# Loop mutations in a nanobody designed against an Emticicia PqqD family protein

## The starting interface

The starting design is a 124-residue nanobody that meets its target, a PqqD family protein from Emticicia, through CDR1 and CDR3.

Target sequence: MYAINENRILLTELGDEGILFDLQTNDYVSLNETLFKIMKGIEQGNNIDAIIEQLCNEFQVSEADCRADVNLALTELEAKTYIVKCVS

Starting nanobody: QVKLEESGGGSVQTGGSLRLTCAASGRTRIIYSMGWFRQAPGKEREFVSGIDYDDGGTGYADSVKGRFTISRDNAKNTVDLQMNSLKPEDTAIYYCAAEWMGLSINEPDNYDYWGQGTQVTVSS

The two are predicted to dock like this:
Amino acid sequence: MYAINENRILLTELGDEGILFDLQTNDYVSLNETLFKIMKGIEQGNNIDAIIEQLCNEFQVSEADCRADVNLALTELEAKTYIVKCVS
Amino acid sequence: QVKLEESGGGSVQTGGSLRLTCAASGRTRIIYSMGWFRQAPGKEREFVSGIDYDDGGTGYADSVKGRFTISRDNAKNTVDLQMNSLKPEDTAIYYCAAEWMGLSINEPDNYDYWGQGTQVTVSS
Repeated sequence: MYAINENRILLTELGDEGILFDLQTNDYVSLNETLFKIMKGIEQGNNIDAIIEQLCNEFQVSEADCRADVNLALTELEAKTYIVKCVS
Repeated sequence: QVKLEESGGGSVQTGGSLRLTCAASGRTRIIYSMGWFRQAPGKEREFVSGIDYDDGGTGYADSVKGRFTISRDNAKNTVDLQMNSLKPEDTAIYYCAAEWMGLSINEPDNYDYWGQGTQVTVSS
């Protein structure tokens, strides 16, 4: 489905936090907990439905709300080229 | 989509107080921080104050430290700016803004979502 764009960013944990380094802008970008978990799921090769299930369980929100949040995050991440669609 | 709506602006005399409120609606779970910016006529938009959604960390422009207090209410999805000891130089349109990724909170180019603005006028 999606993969981290390793030509654009490096995703890492720094202590207890999630951050990414944007290789194009040379900026460090802090990620909130929700966004970091989404990107880690993508990095680990999880499909979108698995990521949604994990977030729903953790945040105790409806599947519909969680799916909407994840889809918005994917749209924004793809627009910045931080993730790319995988071709099957 | 994230939508931001400001309220609480108006006119006060020097030394007075106002409380601005920014209500966020839509898909707010991915927001990293929210902040207030202001723009006086003929000047560039400047940072006033910001608050981090995860740990509640706050920042203030030097010109407002000690007079303005930013706070949030997660249950209402609102961020408030309490403005005390107002001066004529605080007169501006105040904008609420949100960024979904944690870059510098005082740089307006980092903010992805903006409200329509609310006028604050401080008279002598």

All structures here are computed models, and the binding outcomes are predictions drawn from them rather than measurements. Numbering is sequential along each chain and follows no antibody scheme.

In CDR1, R27 and R29 form salt bridges with target D65 and D69 respectively, I30 touches target L72, and Y32 lies along target S30, L31 and N32. In CDR3, W100 and M101 cover a largely hydrophobic patch around target L35, G102 pairs backbone to backbone with target S30, and Y113 hydrogen-bonds to target E76. Each step mutates the parent, meaning the best design so far.

## The helical face

The first mutant is W100I, and its predicted target binding is enhanced. The tryptophan touches target L35, E76, L77 and K80, whereas isoleucine reaches only E76 and K80. However, binder M101 gains target L31, and the backbone of binder R29 gains a hydrogen bond to target T34, so the smaller side chain may let both loops settle. W100I is carried forward.

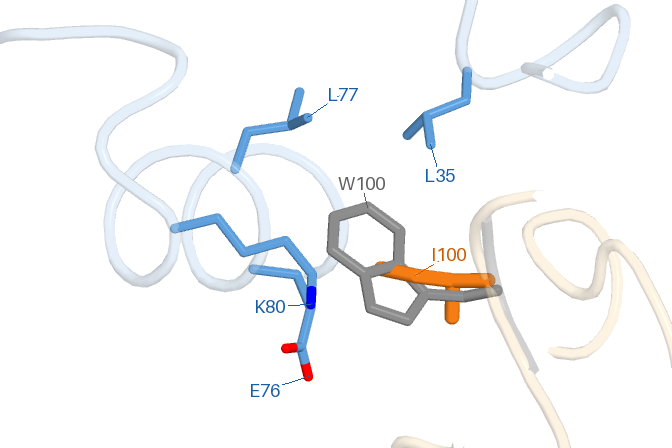
W100I beside target L35, E76, L77 and K80, with the old side chain gray, the new one orange and target residues blue. In every panel, a dashed line is a polar contact in that particular model; a bond that most other predictions lack is treated as absent in the text.

One would expect the R29K, D54N, G102F variant to bind far more weakly than the parent. No reliable complex emerges. The mutations touch the salt bridge to target D69, an acid near target E17 and the residue paired with target S30, and their effects cannot be separated.

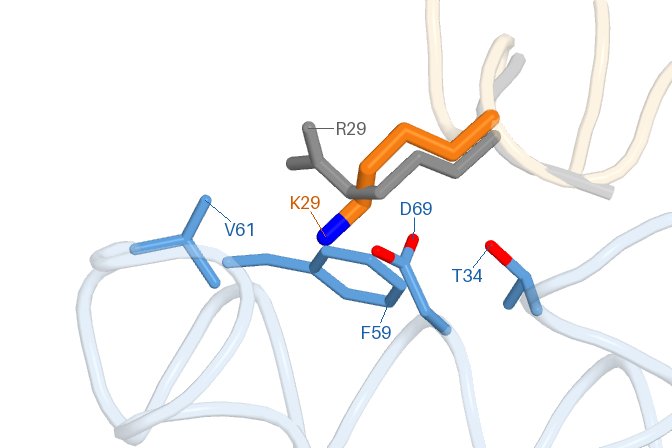
R29K, overlaid on the earlier design's pose, near target T34, F59, V61 and D69.

With D112S introduced, predicted affinity falls. The aspartate sits near the like charge of target E76 but forms a salt bridge with target K80. Serine hydrogen-bonds to E76 instead, while CDR1 loses two backbone hydrogen bonds. These losses apparently outweigh the relief of repulsion.

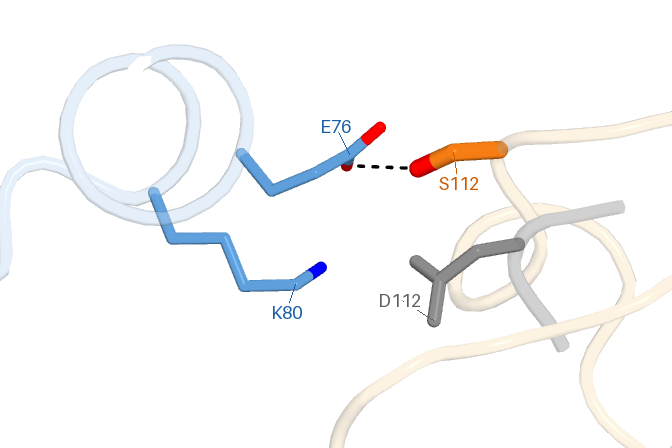
D112S beside target E76 and K80.

For mutant I30S, Y113H, predicted binding is greatly diminished. The model cannot place this variant with confidence. Serine removes hydrophobic bulk next to target L72, and the shorter histidine may not reach target E76; either could matter.

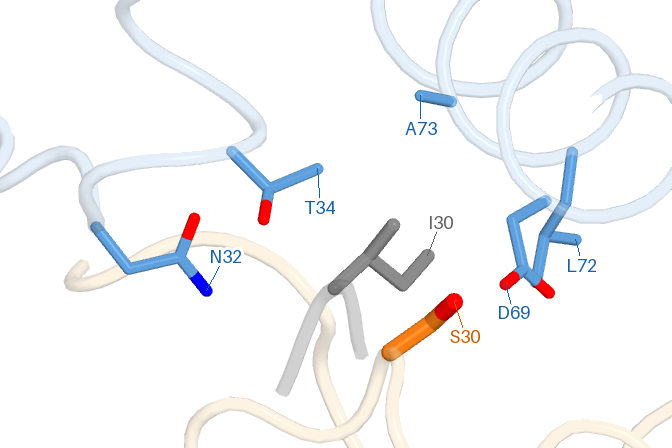
I30S near target N32, T34, D69, L72 and A73.

## The CDR3 tip and the CDR1 pocket

The M101T, G102P, L103K variant is expected to bind much more weakly than the parent. Its position on the target is uncertain. Threonine shortens a deeply engaged side chain, proline lacks the amide hydrogen often needed for backbone pairing, and lysine brings charge toward target V29. No single cause is isolated.

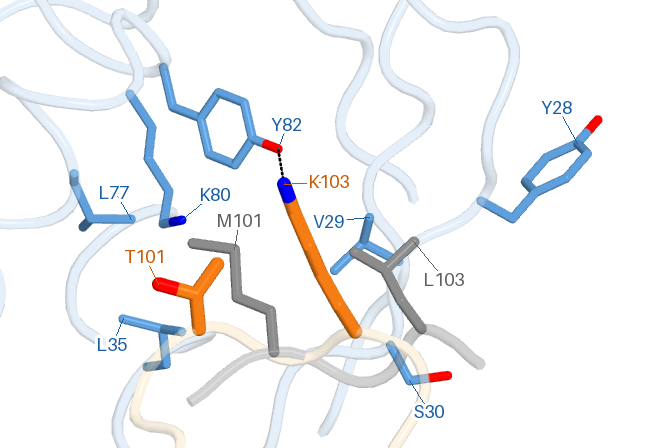
M101T and L103K near target Y28, V29, S30, L35, L77, K80 and Y82.

With L103T introduced, predicted affinity holds about steady. Threonine keeps leucine's contact with target V29 but loses target D27, and binder R29 loses its hydrogen bond to target T34. Leucine's extra reach seems to add little, and the parent stays.

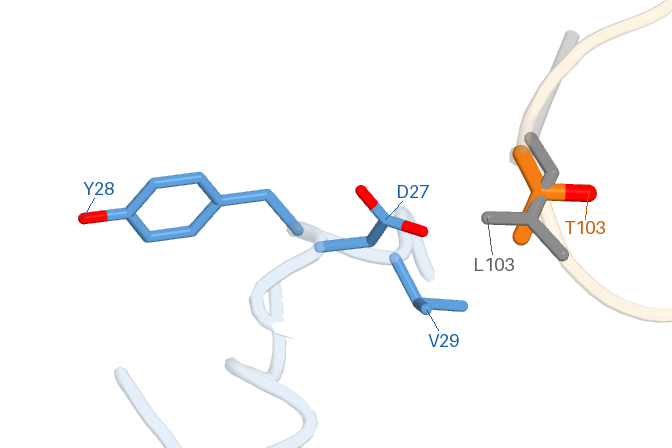
L103T beside target D27, Y28 and V29.

Mutant I30L, M34I shows enhanced binding in the model. I30 touches only target L72, whereas leucine also reaches target T34, D69 and A73. Branching farther from the backbone plausibly suits this pocket between helices. Binder residue 34 makes no lasting target contact but could shape the loop, so the credit is shared. Both mutations are kept.

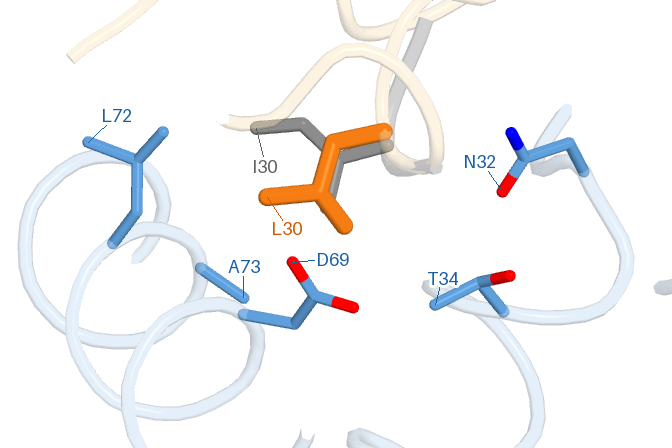
I30L among target N32, T34, D69, L72 and A73.

One would expect M101I to bind far more weakly than its parent. Methionine spans target V29, L35, L77, K80 and Y82, but isoleucine retains only the last two. As both residues are hydrophobic, this single mutation suggests that the site needs a long, flexible chain.

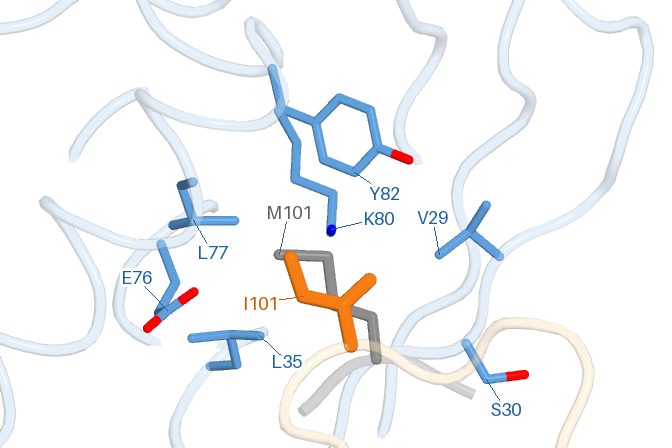
M101I among target V29, S30, L35, E76, L77, K80 and Y82.

With R27K, L30F and Y32F introduced, modeled affinity falls steeply. K27 keeps the salt bridges to target D65 and D69 but loses a hydrogen bond to the D65 backbone. F30 reaches further, to target L35 and I38, while F32 loses target L31 and N32. The larger ring at binder position 30 may displace its neighbors, although the mutations are not tested separately.

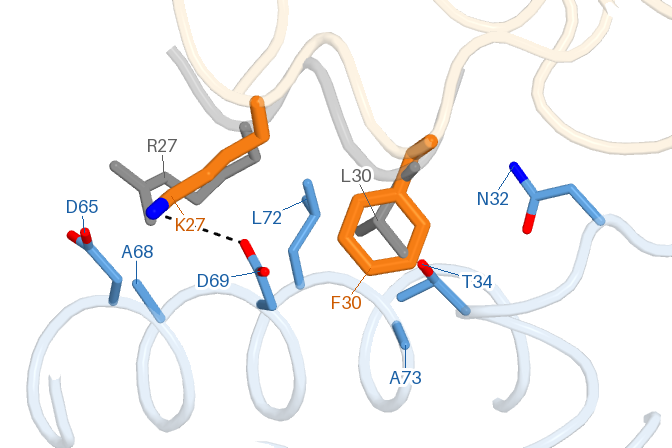
L30F and R27K near target N32, T34, D65, A68, D69, L72 and A73.

L103T returns on the current parent, and predicted binding is essentially preserved. Threonine again holds target V29 and lets go of target D27, while binder M101 regains target L31. The parent is unchanged.

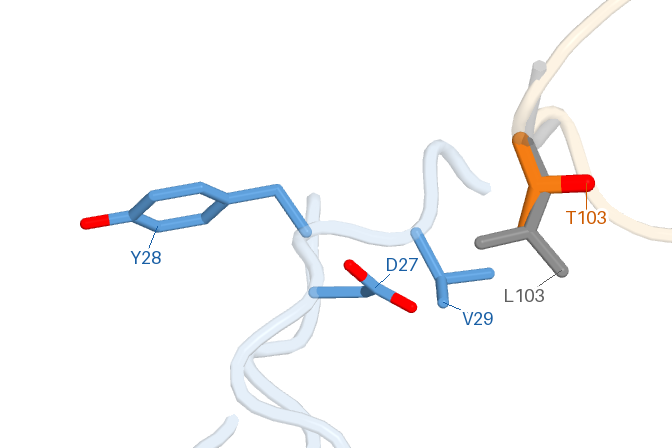
L103T on the current parent, beside target D27, Y28 and V29.

## CDR2 and the edges of the interface

The D52N, Y53W, G57S variant is expected to bind more tightly than the parent. None of these CDR2 positions holds a persistent target contact before or after, so the contacts do not explain the gain. All three mutations are carried forward.

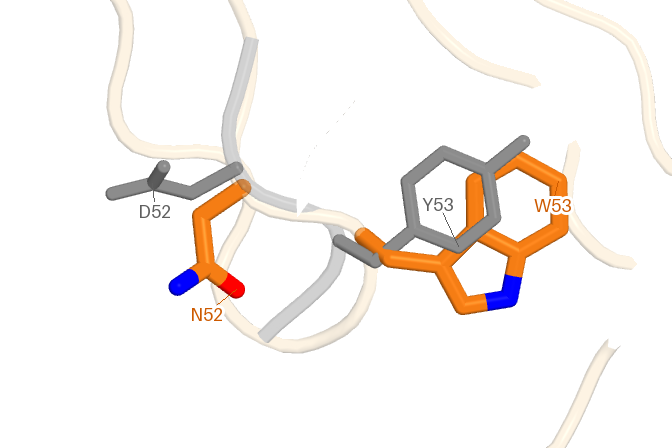
D52N and Y53W, with no target residue close enough to be drawn.

With L103G and S104D introduced, computed affinity stays about level. Glycine gives up target D27 and V29 and merely grazes target Y28, while binder position 104 still has no stable partner. The leucine appears dispensable, but the parent is retained.

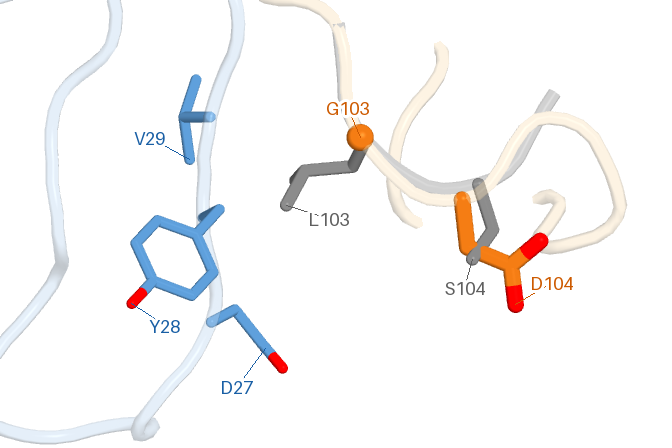
L103G and S104D near target D27, Y28 and V29.

D112S is tried on this later parent, and predicted binding is roughly preserved. Serine again hydrogen-bonds to target E76, and binder L30 gains target L35. Here the aspartate has no salt bridge with target K80 to lose, which may explain the difference from the earlier step. D112 stays.

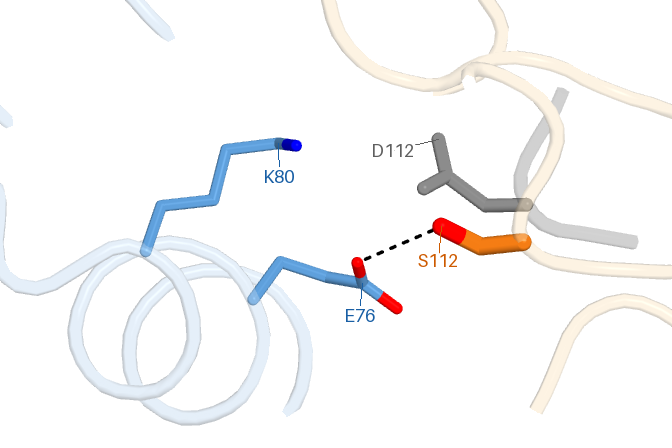
D112S on the later parent, beside target E76 and K80.

One would expect the Y32Q, G102N variant to bind much more weakly than the parent. The model finds no dependable arrangement. Both positions meet the target strand at S30, and losing the ring that covers target S30 through N32 is a plausible, unproven cause.

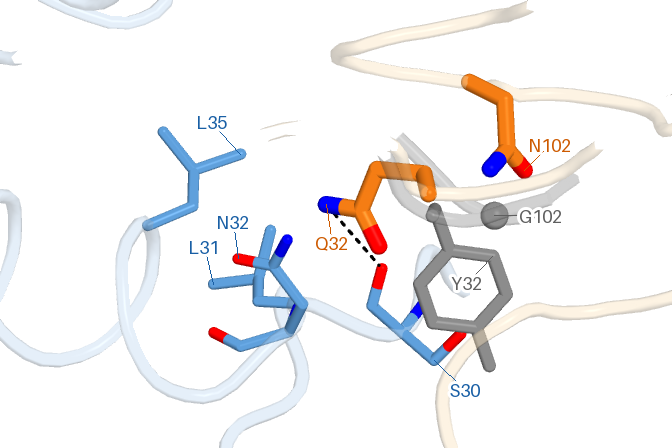
Y32Q and G102N near target S30, L31, N32 and L35.

## The acidic helix and the strand

With R27N and L30K introduced, predicted affinity drops sharply. The complex is too uncertain for contacts to be read. Asparagine cannot form salt bridges with target D65 and D69, and lysine would put a charge into the pocket by target L72 and A73. Either change could contribute.

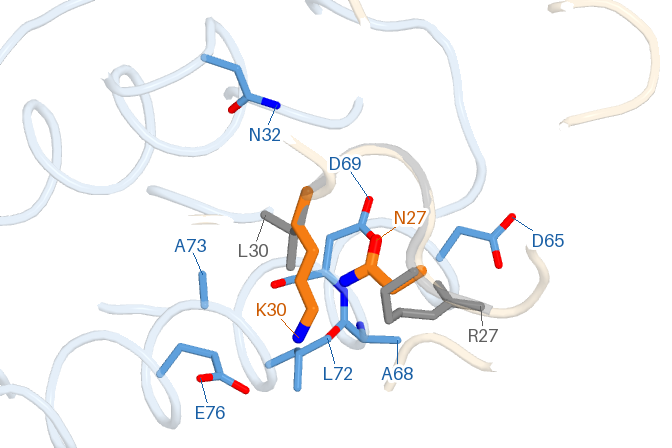
L30K and R27N, overlaid on the earlier design's pose, near target N32, D65, A68, D69, L72, A73 and E76.

For mutant G102F, Y113L, predicted target binding is enhanced. F102 keeps the backbone bond to target S30 and adds side-chain contact there, so glycine is not required, and G102F alone probably does not explain the second step. L113 trades target E76 for target L72, which binder V2 now also touches. Binder R27 loses its salt bridges, while binder T28 gains a hydrogen bond to target D69. Better burial of L72 may compensate. Both mutations are kept, with neither credited alone.

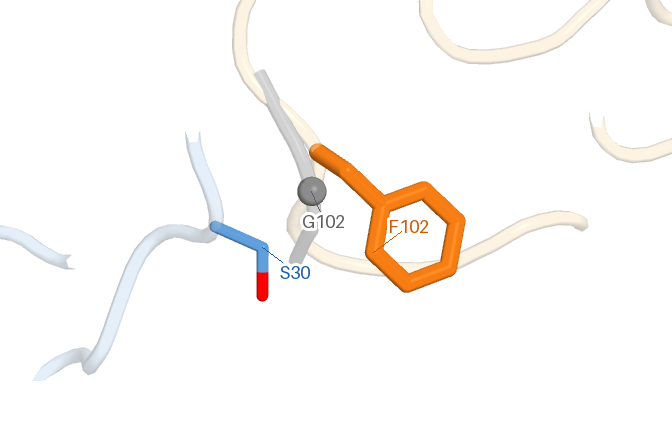
G102F beside target S30.

The I31L, L103F variant is expected to bind far more weakly than the parent. L31 gains a backbone hydrogen bond to target N32, and F103 moves from target D27 to V29, K80 and Y82. Binder M101 also uses those three, so the ring may crowd it, though I31L could contribute. Binder V2, M101 and F102 each lose a contact.

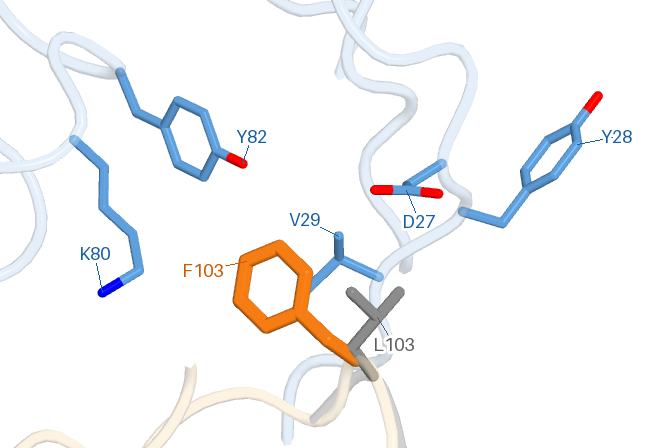
L103F near target D27, Y28, V29, K80 and Y82.

## What the target asks of a binder

The best design carries I30L, M34I, D52N, Y53W, G57S, W100I, G102F and Y113L. It is predicted to bind far better than the start, with a confidently modeled interface.

Best design: QVKLEESGGGSVQTGGSLRLTCAASGRTRLIYSIGWFRQAPGKEREFVSGINWDDGSTGYADSVKGRFTISRDNAKNTVDLQMNSLKPEDTAIYYCAAEIMFLSINEPDNYDLWGQGTQVTVSS

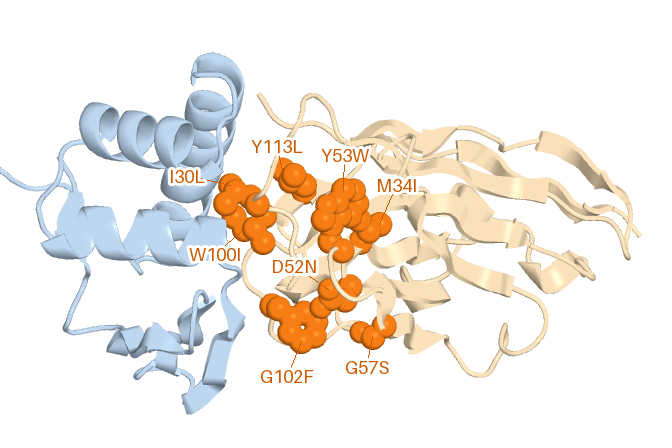
The whole final complex, with the target pale blue, the binder pale orange and side chains that differ from the start as orange spheres.

The predictions favor hydrophobic side chains of the appropriate shape. The clearest cases are methionine at binder position 101, reaching target V29, L77, K80 and Y82, and isoleucine over tryptophan at 100. Evidence from combined mutations supports leucine at 30 and 113, which join binder V2 and I100 around target L72, and phenylalanine at 102.

Backbone hydrogen bonds hold this arrangement, from binder 102 to target S30 and from binder R29 and L30 to target N32, with binder Y32 covering that stretch. The CDR1 salt bridges appear replaceable, since the best design meets target D69 through hydrogen bonds from T28 and R29.

Binder position 103 tolerates small residues, and serine at 112 offers no predicted gain. The models argue against isoleucine at 101. Less certainly, because these changes come only in combinations, they disfavor serine, lysine or phenylalanine at 30, replacing tyrosine at 32, proline or asparagine at 102, and lysine or phenylalanine at 103.